Case study of a helical minibinder against an Archangium STAS/SEC14 domain protein

The starting design is a 79-residue minibinder that lays two helices against its target, a STAS/SEC14 domain-containing protein from Archangium.

Target sequence: MDVDKQHALIDLVLDGLIRQEEMRKLAEEFKSIIRKLSGRSIKVKADMRTLRASSPEVAEMLGEVQRYAVQHGVMRMAELVNSPLVALQLNRLERESGAAKIVRRFGDDQTALHWLLHGERASLSA

Starting design: SLEEEEREKRQEEMDEELEVEIDELDAEYHQELRDFLQEEEENGELSEEEVEEQIEEINDRYLERFDRIFADVEAKYSQ

Predicted starting complex, target first:
Amino acid sequence: MDVDKQHALIDLVLDGLIRQEEMRKLAEEFKSIIRKLSGRSIKVKADMRTLRASSPEVAEMLGEVQRYAVQHGVMRMAELVNSPLVALQLNRLERESGAAKIVRRFGDDQTALHWLLHGERASLSA
Amino acid sequence: SLEEEEREKRQEEMDEELEVEIDELDAEYHQELRDFLQEEEENGELSEEEVEEQIEEINDRYLERFDRIFADVEAKYSQ
């Protein structure tokens, strides 16, 4: 997990089949970073292109992390997703957590980063 | 210890089985969704609402199958 403090940007990668212990550690680190960025317009880039769909228990933990993000000032979340099954699972979680309103999906890092930093109005002015 | 090594080996075997089953299900879902949407584009007689309902039915079936994969594989390796 990487942090660009200048832009209040959190850059994380989720890979493979994630275990409960791994998800617990990720959640603790993510929440800690969110607290350090309190008061900022926080942006998240989540690279999930190599992620496999998660167990019900891990998915529930991810949904709690999404809810925490929404409640604590994350304004934009860009997701990079290849697996249709992962996308299906995420759609359900984001609907339940309230994150759907701040999430957008992208096929590559550069378009995701551009949207995170500039929003939709900036991209139209190009 | 040997006990820790055997536990790690069973966990790895379970992971490998899950990965295969998940990858197969993912490919199957992708293909079924593509086939449905292509058929509707070529020969569609369904309203937008009916298309949405069919997609939700497909989605529900695959989510249920996904949950069953985890339940079945975990039960196999927990005993």

On the binder's first helix, D15 and L18 touch target L17, and D15 forms a salt bridge with target R19. E19 and D23 both pair with target R52. Further along, D26 hydrogen-bonds to target S83 and the backbone of L85, while L25, Y29 and H30 share the target patch of P84, L85 and L88. On the second helix, N59 and L63 meet target L88, and F66 and F70 cover the target stretch from A53 to P56.

All structures and outcomes here come from computer prediction, and none is a laboratory measurement. Each mutant is built on the working design, the best so far, and compared with it.

Per the model, binding after D23N moves sharply downward. Aspartate pairs with target R52, whereas the mutant cannot be placed reliably on the target. Asparagine has nearly the same shape but is neutral, which suggests that the charge matters.

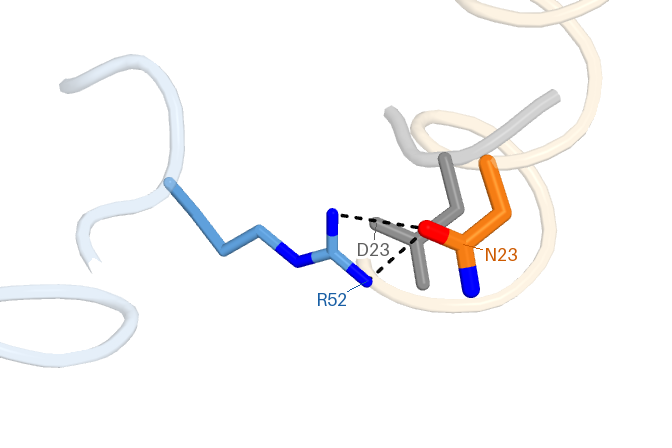
D23N beside target R52, with the old side chain gray, the new one orange and target residues blue. Throughout, dashed lines are the polar contacts of just the one model drawn; the text counts only contacts that most of the models share.

Introduced into this binder, E19M is a predicted setback. Methionine lies against target L17 and R52 but cannot form glutamate's salt bridge, and binder L25 slips off target L85. Nonpolar contact appears to be a poor substitute for the ion pair.

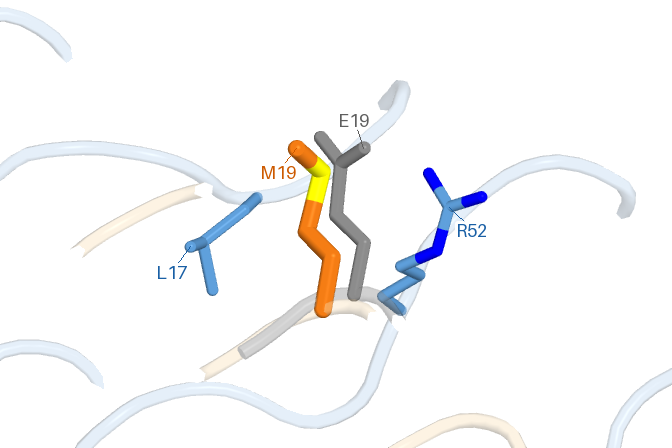
E19M with target L17 and R52.

In the F66Y mutant, predicted recognition is poorer than in the working design. The ring stays on target A53 and S54, leaves L85, and hydrogen-bonds to Q89 and the S54 backbone. The new bonds may not repay the cost of taking a hydroxyl out of water.

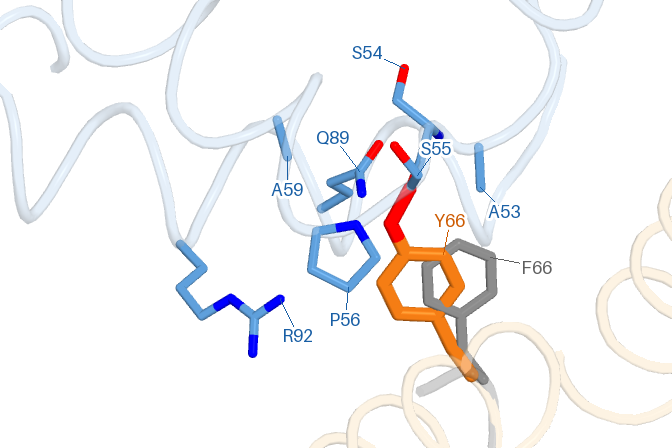
F66Y among target residues including A53, S54 and Q89.

Modelled binding falls steeply after D23H, and no dependable arrangement of the complex emerges. Histidine is bulkier than aspartate and mostly neutral, so this result too points to a need for negative charge beside target R52.

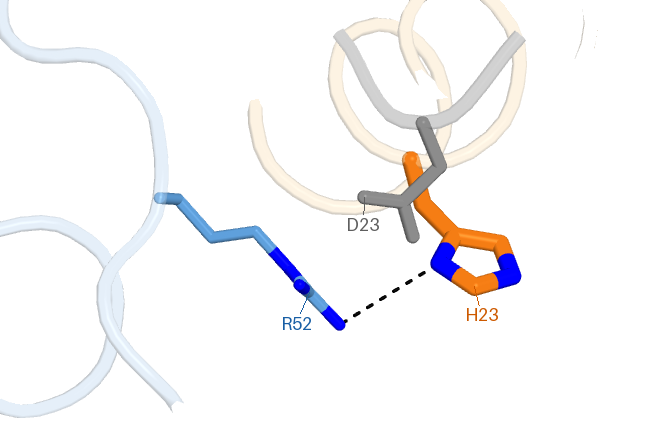
D23H with target R52.

F70L is a large computed setback. Phenylalanine spans target S54, S55 and P56, while the leucine mutant has no well-defined binding position. A flat ring probably covers this serine and proline surface better than a smaller, branched side chain.

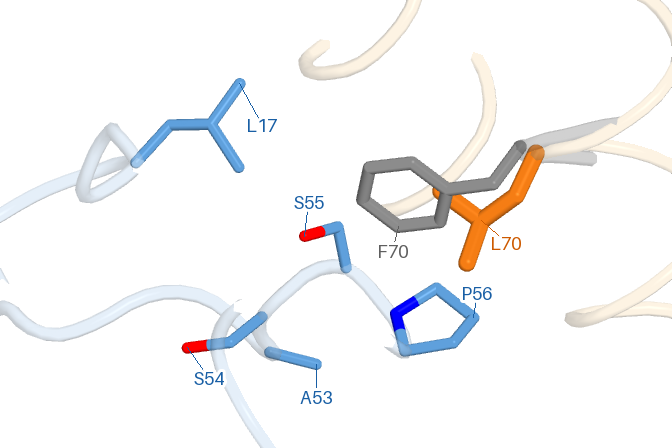
F70L laid onto the earlier design's pose, with target L17 and A53 through P56.

In the D26T mutant, recognition is expected to be far poorer, and the placement becomes uncertain. Aspartate reaches both target S83 and the L85 backbone. Threonine, shorter and branched near the main chain, probably cannot make both hydrogen bonds.

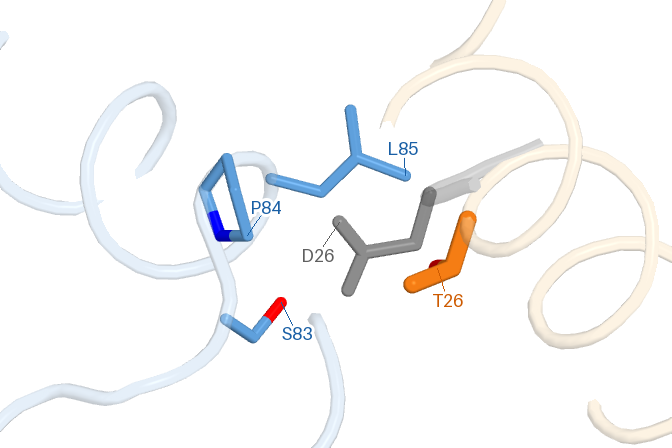
D26T with target S83, P84 and L85.

Per the model, binding drops a long way after D23W, D26L and F66N together, leaving no trustworthy complex. The mutations remove a charge beside target R52, the hydrogen bonding to target S83 and L85, and a ring against target A53. Their separate costs cannot be told apart.

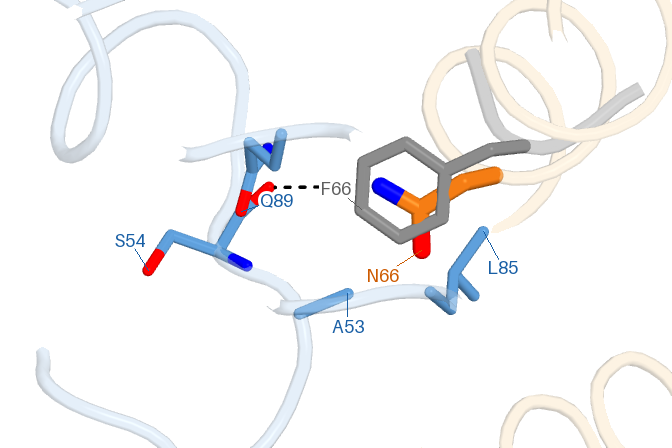
F66N with target A53, S54, L85 and Q89.

The combination of D15E, L18V and E19Q is a major predicted setback, again without a settled placement. It lengthens the acid facing target R19, shortens the side chain on target L17 and neutralizes a partner of target R52. Any of these could contribute.

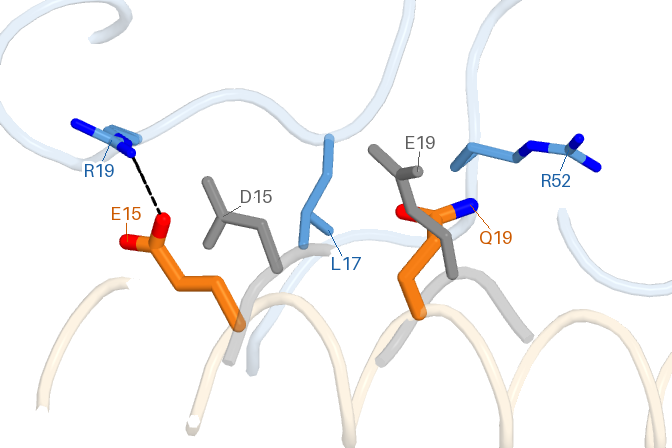
E19Q and D15E with target L17, R19 and R52.

In the L63V mutant, computed recognition is much poorer. Leucine rests against target L88 and R92, but with valine the model cannot seat the binder securely. Valine has less reach and is less suited to a helix, either of which may explain the loss.

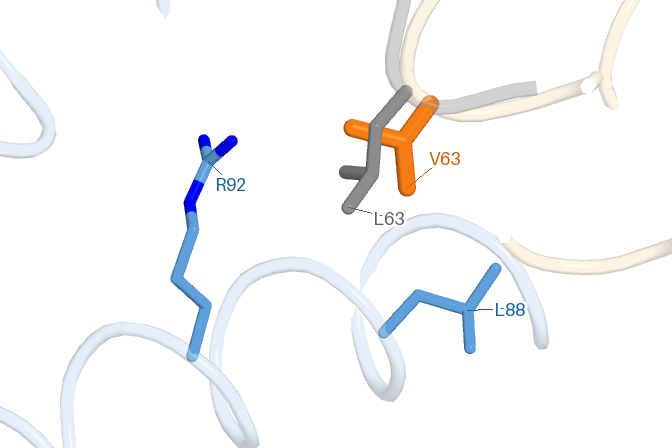
L63V with target L88 and R92.

Predicted binding moves far downward after I22F. Isoleucine only grazes target L17, R52, A53 and L85, yet the mutant finds no convincing fit. The space between these residues may be too small for a rigid ring.

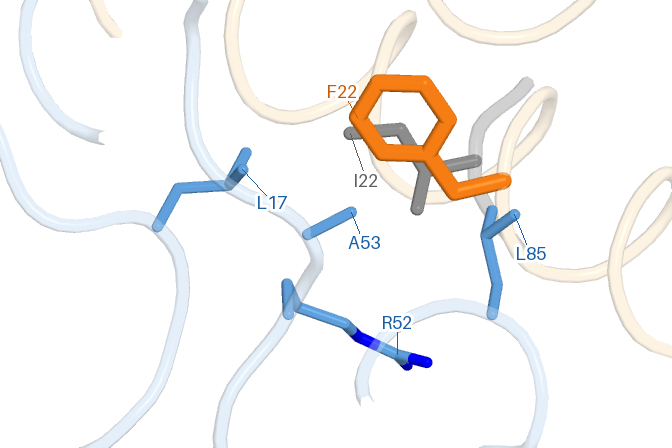
I22F with target L17, R52, A53 and L85.

Introduced alone, E19Q is a severe modelled setback and leaves the binding position unresolved. Glutamine keeps glutamate's length but forfeits the salt bridge to target R52. This mutation could by itself account for the result of the earlier triple mutant containing it.

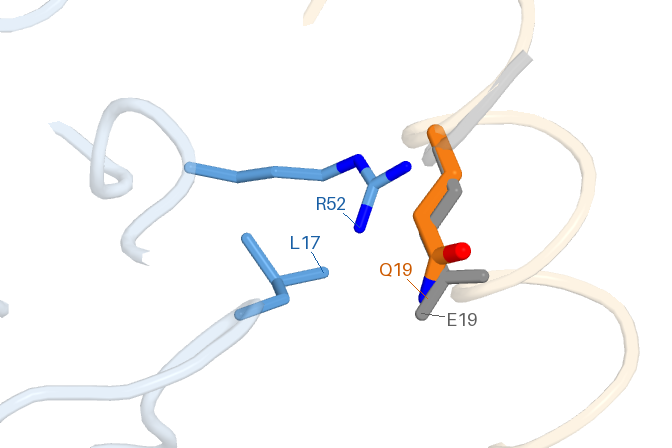
E19Q with target L17 and R52.

In the D15Y mutant, predicted recognition is greatly improved. Tyrosine gives up the salt bridge and lies against both target L17 and R19. Binder E12 takes over the pairing with R19, and binder I22 settles onto L17. The likely benefit is broader packing with an ion pair still in place. D15Y enters the working design.

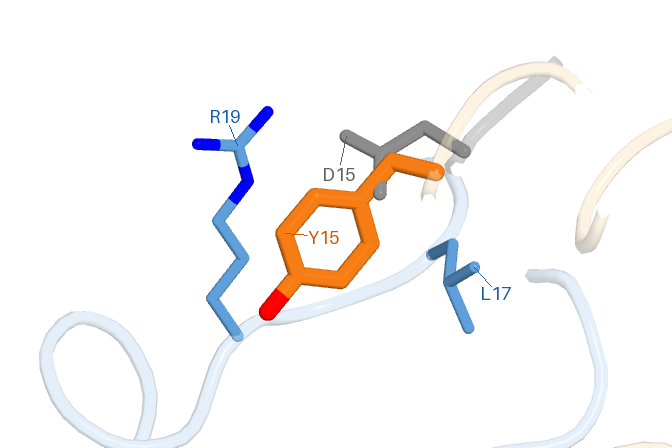
D15Y with target L17 and R19.

Per the model, binding after Y62I moves strongly upward. Tyrosine at this second-helix position has no consistent contact with the target, whereas isoleucine packs against target L88. The compact side chain appears to complete the nonpolar cover of that leucine. Y62I is carried forward alongside D15Y.

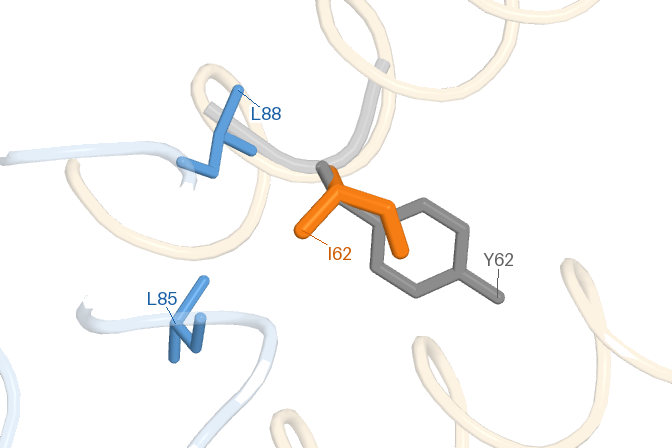
Y62I with target L85 and L88.

Together, Q11M, E12D and I22M are a predicted setback. Position 11 still only brushes target R19, and D12 preserves the salt bridge to it. M22, however, leaves target L17, and binder F66 loses contact with target L85. The contacts point toward position 22, although no mutant tests I22M alone.

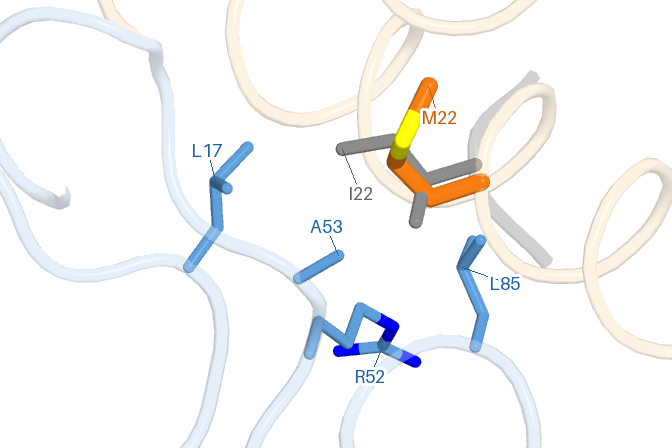
I22M with target L17, R52, A53 and L85.

In the L18F mutant, modelled recognition is far poorer. Phenylalanine still touches target L17, but binder I22 no longer does. On the second helix, the salt bridges that E56 and D60 now make with target R92 give way to one from D67. The larger ring may shift the whole binder.

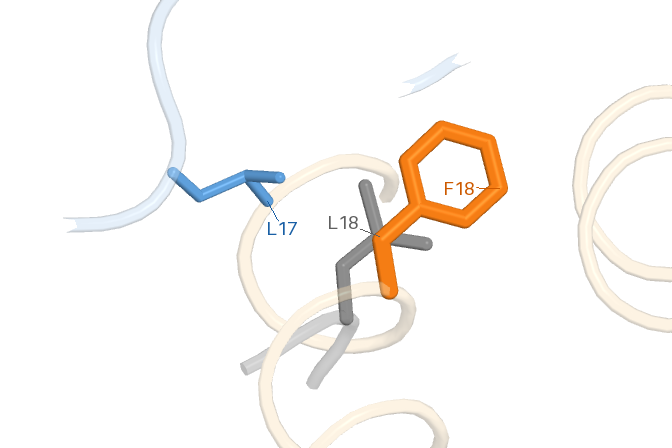
L18F with target L17.

Computed binding moves upward after D26N, N59D and F66L together. N26 keeps both hydrogen bonds, to target S83 and the L85 backbone, so charge seems dispensable there. D59 stays on target L88, and L66 keeps only target A53. Binder E56 gains a salt bridge to target R95. Added negative charge near the target's R92 and R95 may help, but no one mutation can be credited. All three join the working design.

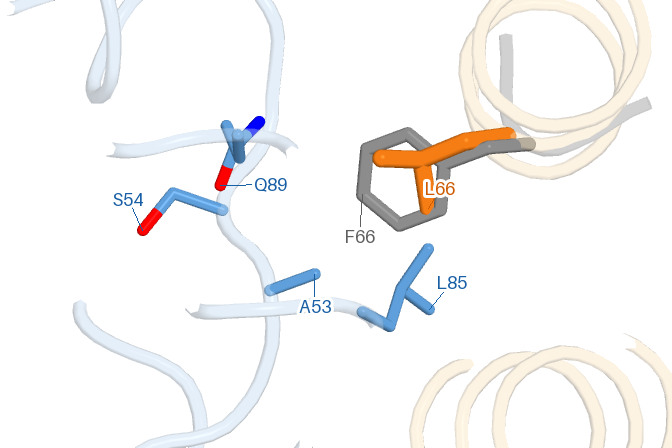
F66L with target A53, S54, L85 and Q89.

The combination of Y15S, E19D and L25I is a large predicted setback. Serine hardly reaches target L17 and leaves R19. D19 keeps the salt bridge to target R52 but loses its contact with L17, while I25 stays on target L85. Despite some new packing elsewhere, binder I22 comes off L17 and N26 loses both hydrogen bonds. The first helix seems to sit differently, though the cause is not isolated.

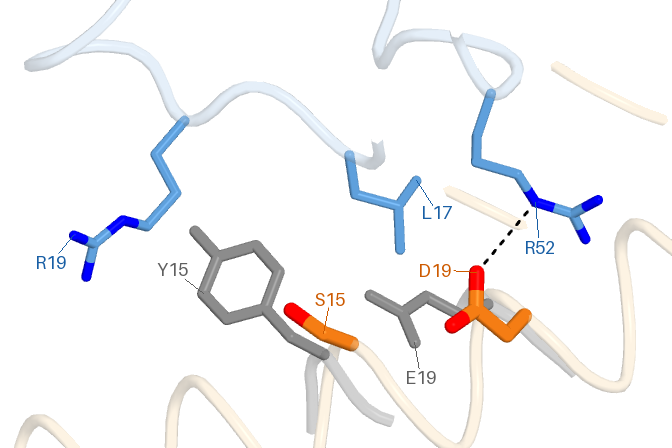
E19D and Y15S with target L17, R19 and R52.

The best design overall carries D15Y, D26N, N59D, Y62I and F66L. It is predicted to bind far better than the start, with a confidently modelled interface.

Final design: SLEEEEREKRQEEMYEELEVEIDELNAEYHQELRDFLQEEEENGELSEEEVEEQIEEIDDRILERLDRIFADVEAKYSQ

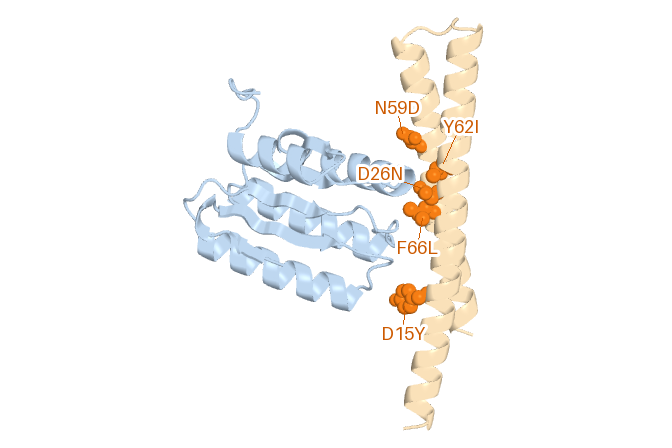
The final complex, with the target pale blue, the binder pale orange and side chains that differ from the start as orange spheres.

For this target, the predictions favor two nonpolar patches held in register by polar contacts. Binder Y15, L18 and I22 surround target L17, with F70 also touching it and spreading its ring over target S54 to P56. Binder L25, Y29, H30, I62 and L63 cover target P84, L85 and L88. Among the polar positions, E19 and D23 should stay acidic for target R52, and position 26 needs the shape of asparagine or aspartate to reach target S83 and the L85 backbone. The acids E56 and D60 complement the target's R92 and R95 region.

The predictions disfavor neutralizing position 19 or 23, placing phenylalanine at 18 or 22, shrinking 63 or 70, and using threonine at 26. Position 66 appears to prefer a nonpolar side chain, phenylalanine or leucine, even though tyrosine offers extra hydrogen bonds.